Interviewer: The target is the ribosomal processing cysteine protease Prp from Mycoplasmoides pneumoniae.

Target sequence: MIKLTVSHHKLTASGHALFAKKGQDIVCAAVSGIIFGALPWFETNSIAVQEDATVPSLSLELVQPTAKLITGLSVVIMQLKTLAHSYPQFISFEDQRKDE

Starting nanobody sequence: EVQLVESGGGLVQPGGSLRLSCAASGFSLNTYNPIGWVRRAPGKGEELVARIRVRLGTTSYADSVKGRFTISADISKNTAYLQMNSLRVEDTAVYYCARLRIGFGFSVGDVDYWGQGTLVTVSS

Predicted structure:
Amino acid sequence: MIKLTVSHHKLTASGHALFAKKGQDIVCAAVSGIIFGALPWFETNSIAVQEDATVPSLSLELVQPTAKLITGLSVVIMQLKTLAHSYPQFISFEDQRKDE
Amino acid sequence: EVQLVESGGGLVQPGGSLRLSCAASGFSLNTYNPIGWVRRAPGKGEELVARIRVRLGTTSYADSVKGRFTISADISKNTAYLQMNSLRVEDTAVYYCARLRIGFGFSVGDVDYWGQGTLVTVSS
């Protein structure tokens, strides 16, 4: 199960999909493609990336949010939310921003 | 063609140090695919001991080597390094340079390209 959590200007991805054999894990590849494919769009030092290999997990957080950077992260989040809707048995999506 | 060429293995006494090198060709290390080191001790399975995601500068280590081993890279030489300090007899293994598929896992199962291996022997 991949868990996607969204909080104020921050996205966290954790866990593994048990969908298929590792070289053929379509769900994990799609999540990774969205996240890592977007990183070059964020300018140098505009997004902080933290990793914890023991979970495993990866988090992205805007350093100095601007309207442009917030929009860019929102597109990444929407792509991941759409993917989670297509694979609810392998991806959970939680938006924690509603009460902030 | 992706190739990974290790060097720097050898015989060292317990408490000693070695630095392994991994010269990469066919791709730039300045990417999101992690590069790392897997070791295989005699009669044991494979263990991913360290990986670095060079484009982000993030590193991860197995608990067995944390605080003793340091992974680094030199983008201009397209070469990754494993500095191994405070070596123990149980660190004796063949060490393989490895490229991992893009993702956030820390497992031998994430390896998509292997080097040939270099032997490290820690012995009195």

Designer: Every structure and outcome here reflects a computed view of the interface, not a laboratory measurement.

Interviewer: I'm thinking about R55L, in the binder's CDR2 loop. Worth it?

Designer: Probably not; binding is predicted to fall. The arginine only grazes target P40, and leucine finds no steady partner. So faint a contact hardly explains the loss.

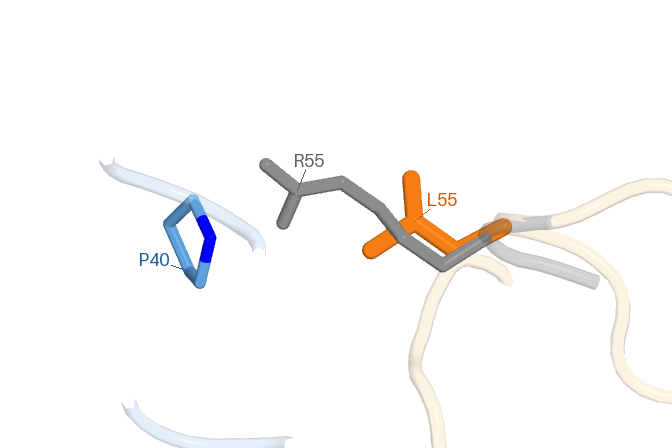
R55L near target P40, with the old side chain gray, the new one orange and the target blue. Here and below, any dashes link polar atoms that lie close in one sampled model; a bond that most other predictions lack is treated as absent in the text.

Interviewer: In what direction, if any, would L56E move binding?

Designer: Sharply downward, by prediction. Binder L56 rests against target L39 and V49, a greasy patch that probably suits a charged group poorly. The mutant cannot be placed reliably on the target, so its contacts are unknown.

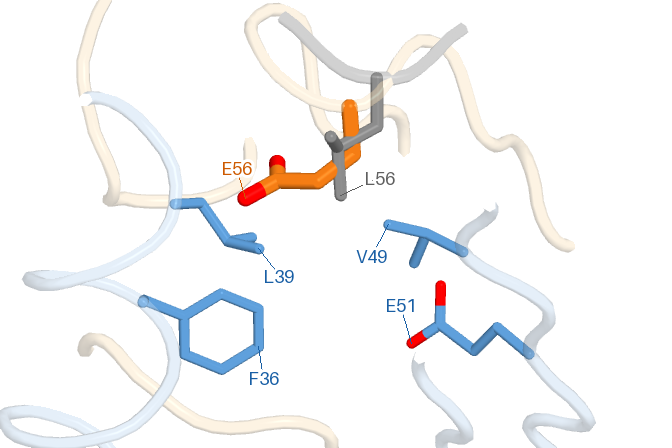
L56E with target F36, L39, V49 and E51.

Interviewer: Does R51K+I102L hold the target more firmly than the starting design?

Designer: Yes, it is predicted to, and it becomes the current lead. Lysine keeps the salt bridge to target E51, and leucine, in CDR3, still lies against target F36. Binder F104 loses touch with target P56 and S57. These contacts don't explain the gain, and neither substitution can be credited alone.

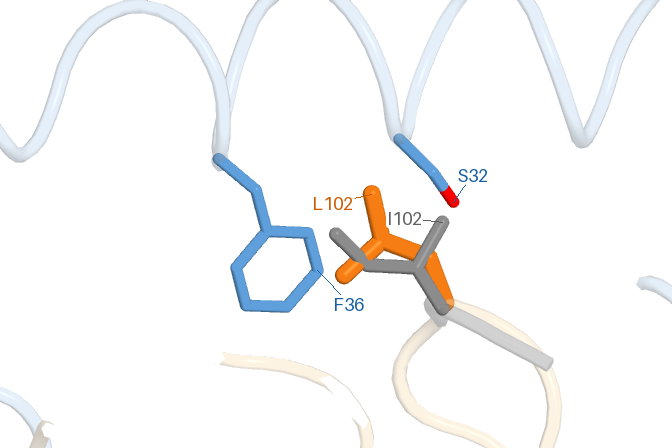
I102L with target S32 and F36.

Interviewer: Is R53M worth adding to that?

Designer: Probably not; a large fall in binding is predicted. Binder R53 both leans on target F36 and forms a salt bridge with target E51. Methionine preserves the nonpolar contact but has no charge, so the missing bridge is the likely cost.

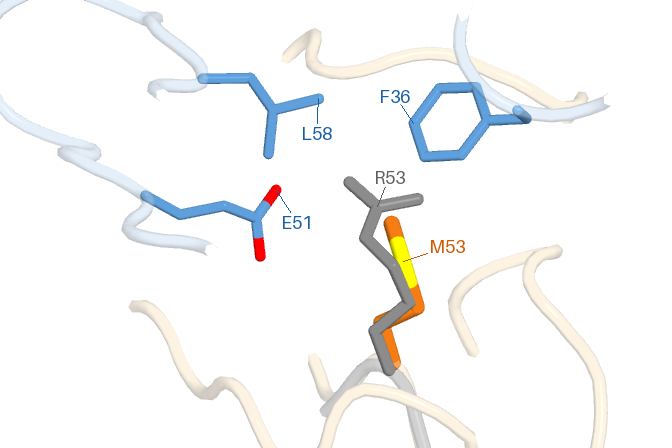
R53M with target F36, E51 and L58.

Interviewer: Which way would L102H+S107R move binding?

Designer: Far downward, in the prediction. Histidine gives up leucine's packing against target F36 and merely brushes target C28 and S32. Arginine reaches target H16 and hydrogen bonds to the target's A17 backbone, where serine has no steady partner. Losing the hydrophobic contact may outweigh those additions, though the two effects aren't separated.

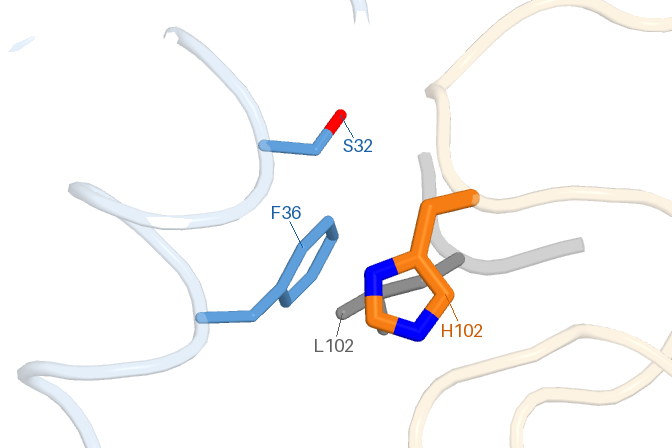
L102H with target S32 and F36.

Interviewer: Does L56F leave the target bound more firmly than the current lead does?

Designer: No, less firmly, as modelled. Phenylalanine meets target L39 and V49 just as leucine does. The contacts give no clear reason, but a broad, rigid ring may fit less comfortably there.

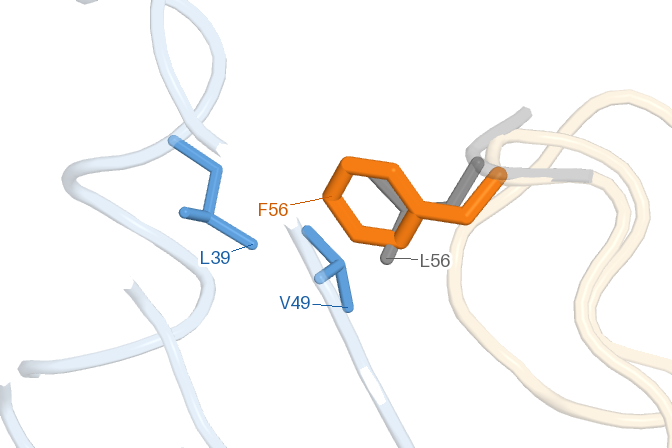
L56F with target L39 and V49.

Interviewer: Would G103F+F104M be worthwhile?

Designer: Probably not; predicted binding drops steeply. Glycine only skims target S32 and F36, while the new phenylalanine meets target I2 and C28 and makes a backbone hydrogen bond to target S32. Methionine retains the old ring's contacts with target A13 and S14 but loses L58. Removing that ring or replacing a flexible glycine could each be costly.

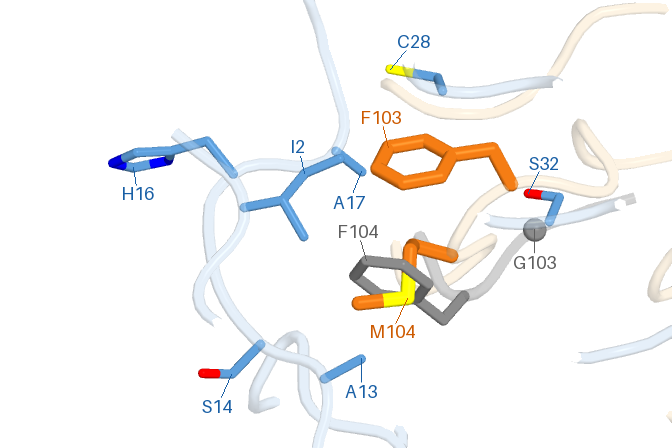
G103F+F104M with target residues including I2, A13, S14, C28 and S32.

Interviewer: Where would K51R+R53N take binding?

Designer: It is expected to stay about level, so the current lead stands. Binder R51 keeps the bridge to target E51 and adds contact with target A53. Asparagine loses the other bridge and scarcely reaches target F36 or E51. The binder also shifts on the target, which, with the restored arginine, may compensate.

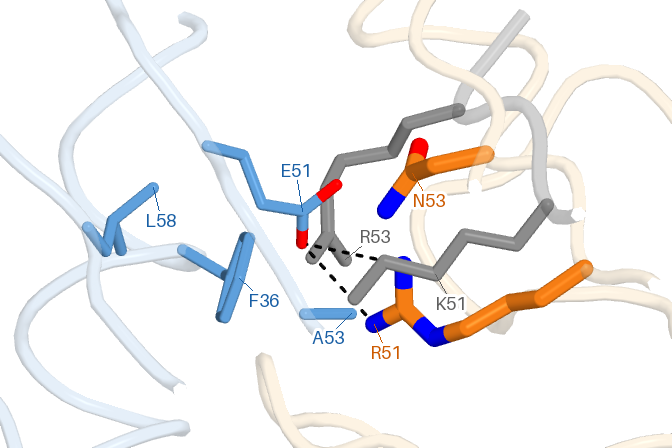
K51R+R53N with target F36, E51, A53 and L58.

Interviewer: Is the target held more firmly with K51Y+S107L?

Designer: No, about as firmly, by prediction, and the pair isn't kept. Tyrosine replaces the salt bridge to target E51 with a hydrogen bond and packing, while binder T58 loses its hydrogen bond to that glutamate. Neither serine nor leucine at binder position 107 has a steady partner. A charge at binder position 51 may therefore be dispensable.

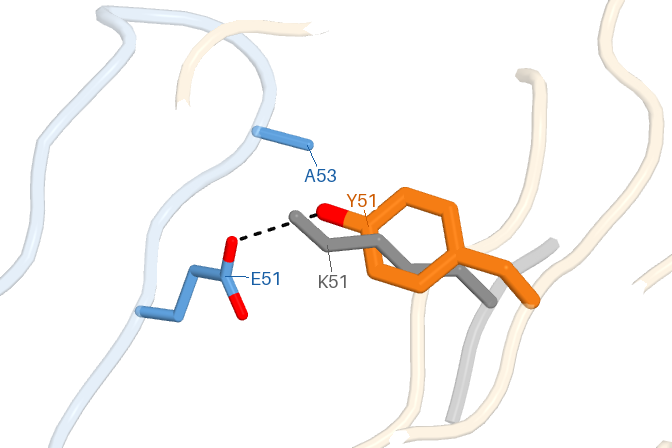
K51Y with target E51 and A53.

Interviewer: How about R53Y? Worth making?

Designer: Probably not; much weaker binding is predicted. Tyrosine lies against target F36 and E51 but cannot form arginine's salt bridge. A hydrogen bond to that glutamate also passes from binder T58 to S60. As with methionine, packing alone seems a poor replacement.

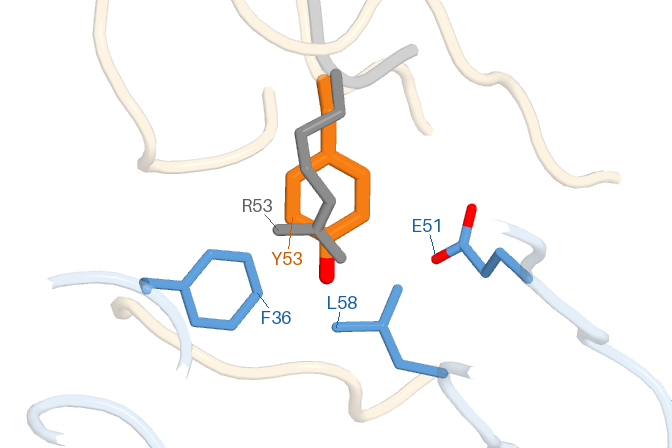
R53Y with target F36, E51 and L58.

Interviewer: In what direction does R101K+G105A move binding?

Designer: Downward, as computed. Lysine loses arginine's faint touch on target L18. Alanine meets target H16, whereas glycine only grazes target P56, and binder F106 leaves target A53. The added methyl may disturb the loop, but its effect isn't isolated.

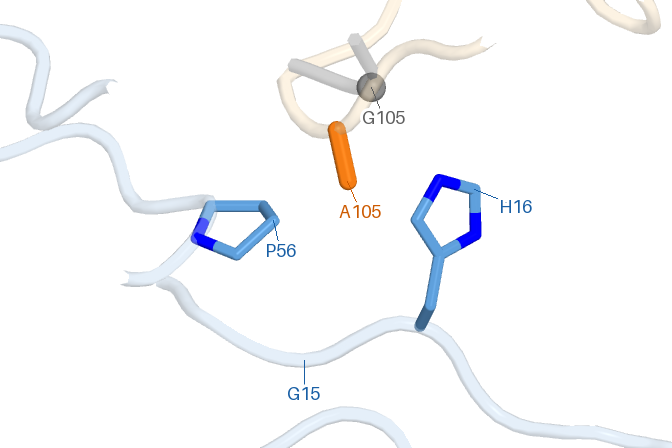
G105A with target G15, H16 and P56.

Interviewer: Would R101W+F104M give a firmer hold?

Designer: No, a far weaker one is predicted. Tryptophan trades a glancing contact with target L18 for one with C28, and the binder shifts. Methionine keeps target A13 but loses S14 and L58. Both mutants containing F104M fare badly, suggesting the ring matters, although each carries another substitution.

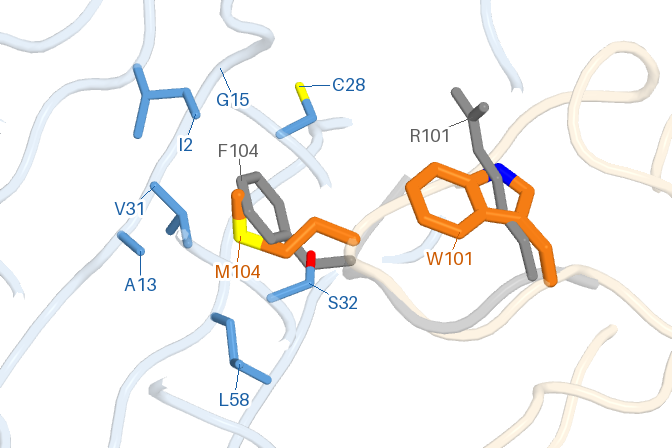
R101W+F104M with target residues including A13, C28 and L58.

Interviewer: Is L56D worth a try?

Designer: Probably not; binding is expected to weaken. Leucine's packing against target L39 and V49 dwindles to light touches on those residues and target F36. Short, charged aspartate presumably covers this nonpolar surface poorly.

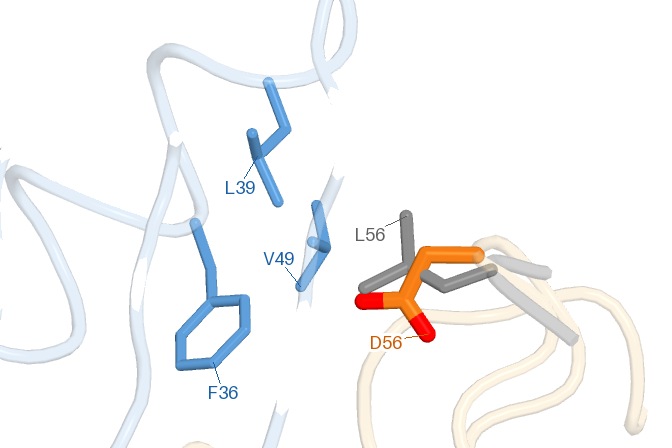
L56D with target F36, L39 and V49.

Interviewer: Which way, if any, does F104H push binding?

Designer: Neither; predicted binding stays about the same, and the current lead keeps phenylalanine. Histidine holds on to target A13 and S14, exchanges L58 for P56 and S57, and hydrogen bonds to the target's G15 backbone. The polar ring's new interactions may offset the lost hydrophobic contact.

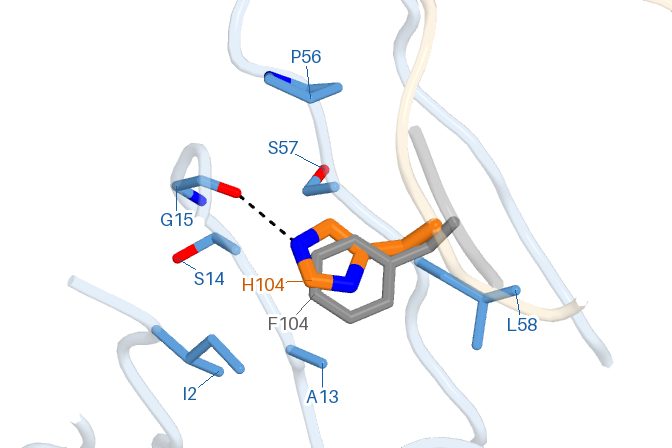
F104H with target residues including A13, S14, G15, P56 and S57.

Interviewer: I'm curious whether D110Y binds the target more firmly.

Designer: No, less firmly, in the prediction. Aspartate sits against target L18, while tyrosine meets target F19 instead. Pairing aromatic rings often helps, so the contacts leave this loss unexplained.

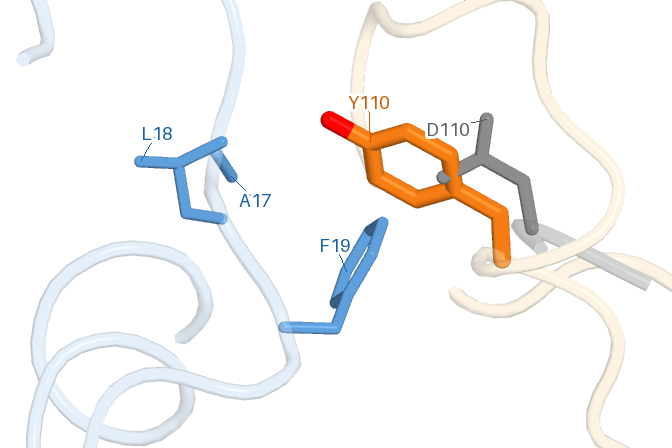
D110Y with target A17, L18 and F19.

Interviewer: I'm considering G105D. Worth it?

Designer: Probably not; a fall in binding is predicted. Where glycine just brushes target P56, aspartate packs against it and target H16, also hydrogen bonding to the histidine. Yet binder F106 again leaves target A53, as in the alanine mutant. Glycine may permit a loop shape that side chains disrupt.

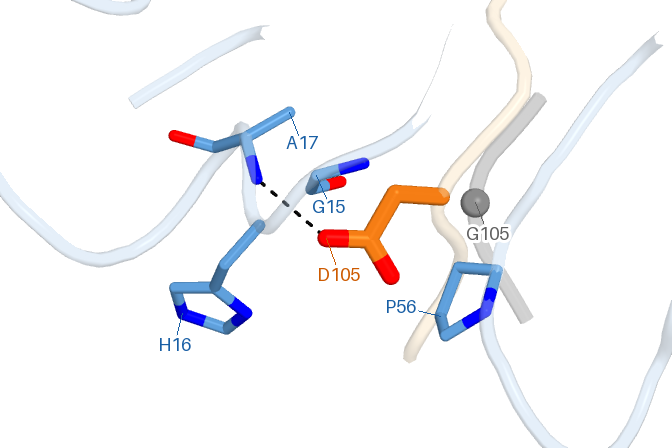
G105D with target G15, H16, A17 and P56.

Interviewer: Where does R53N+L100G send binding?

Designer: Steeply downward, as modelled. Asparagine loses both the packing against target F36 and the bridge to target E51, this time with no arginine at binder position 51 to help. Binder position 100 has no steady target contact before or after, though glycine could loosen CDR3. Either substitution may contribute.

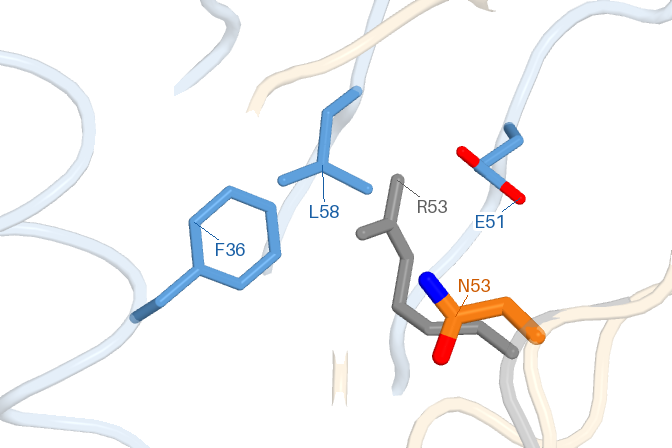
R53N with target F36, E51 and L58.

Interviewer: Does F104W leave the target more firmly bound than the current lead does?

Designer: Yes, more firmly, by prediction, and it is kept. Tryptophan retains target A13, S14 and L58, adds I2, V31, P56 and S57, and hydrogen bonds to the target's G15 backbone. It seems to combine phenylalanine's hydrophobic packing with histidine's hydrogen bonding. Nearby, binder R101 now meets target F19, and binder L102 gains a backbone hydrogen bond to target S32.

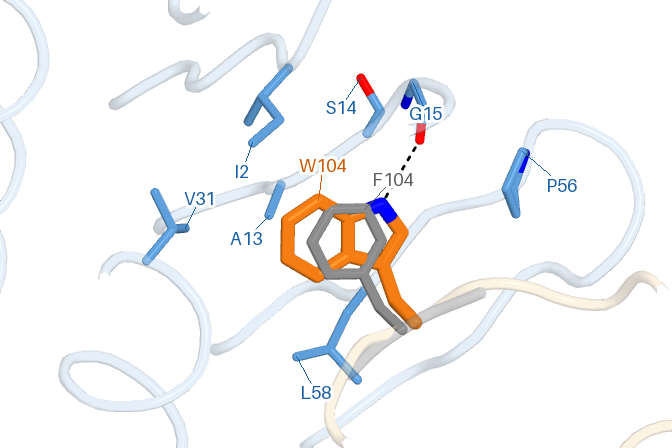
F104W with target I2, A13, S14, G15, V31, P56 and L58.

Interviewer: Which design comes out best overall?

Designer: The one carrying R51K+I102L+F104W. It is predicted to bind far better than the starting nanobody, with a confidently modelled interface.

Final sequence: EVQLVESGGGLVQPGGSLRLSCAASGFSLNTYNPIGWVRRAPGKGEELVAKIRVRLGTTSYADSVKGRFTISADISKNTAYLQMNSLRVEDTAVYYCARLRLGWGFSVGDVDYWGQGTLVTVSS

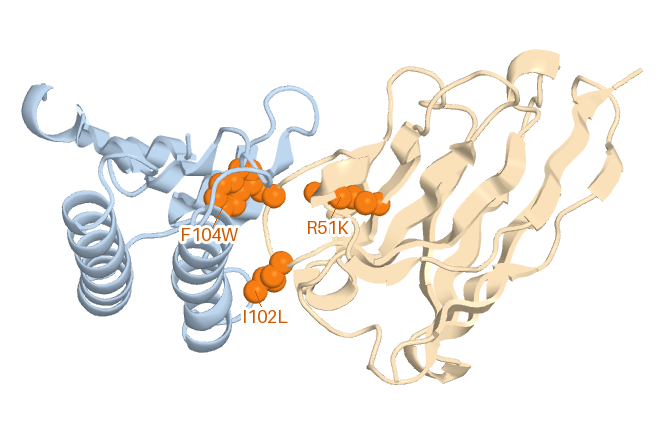
The whole final complex, with the target pale blue, the binder pale orange and the side chains changed by R51K+I102L+F104W as orange spheres.

Interviewer: What does this target want from a binder?

Designer: In CDR3, the predictions favor a large aromatic with a hydrogen bond donor at binder position 104, lying against the target's strands around A13, S14 and L58. They favor an aliphatic side chain at binder position 102 against target F36, a helix residue that binder Y32 also covers, along with target L39 and P40.

In CDR2, they favor leucine at binder position 56 for target L39 and V49, and partners around target E51: binder K51, T58 and especially R53, which supplies both charge and packing. Binder position 51 appears more tolerant, with every variant still engaging that glutamate.

On the binder, they argue against acids or phenylalanine at 56, replacing R53 without compensation, and the substitutions R55L and D110Y. Glycine looks preferable at 105 and, less certainly, at 103, while methionine at 104 and histidine at 102 are suspect. New contacts often fail to improve predicted binding when established ones are given up.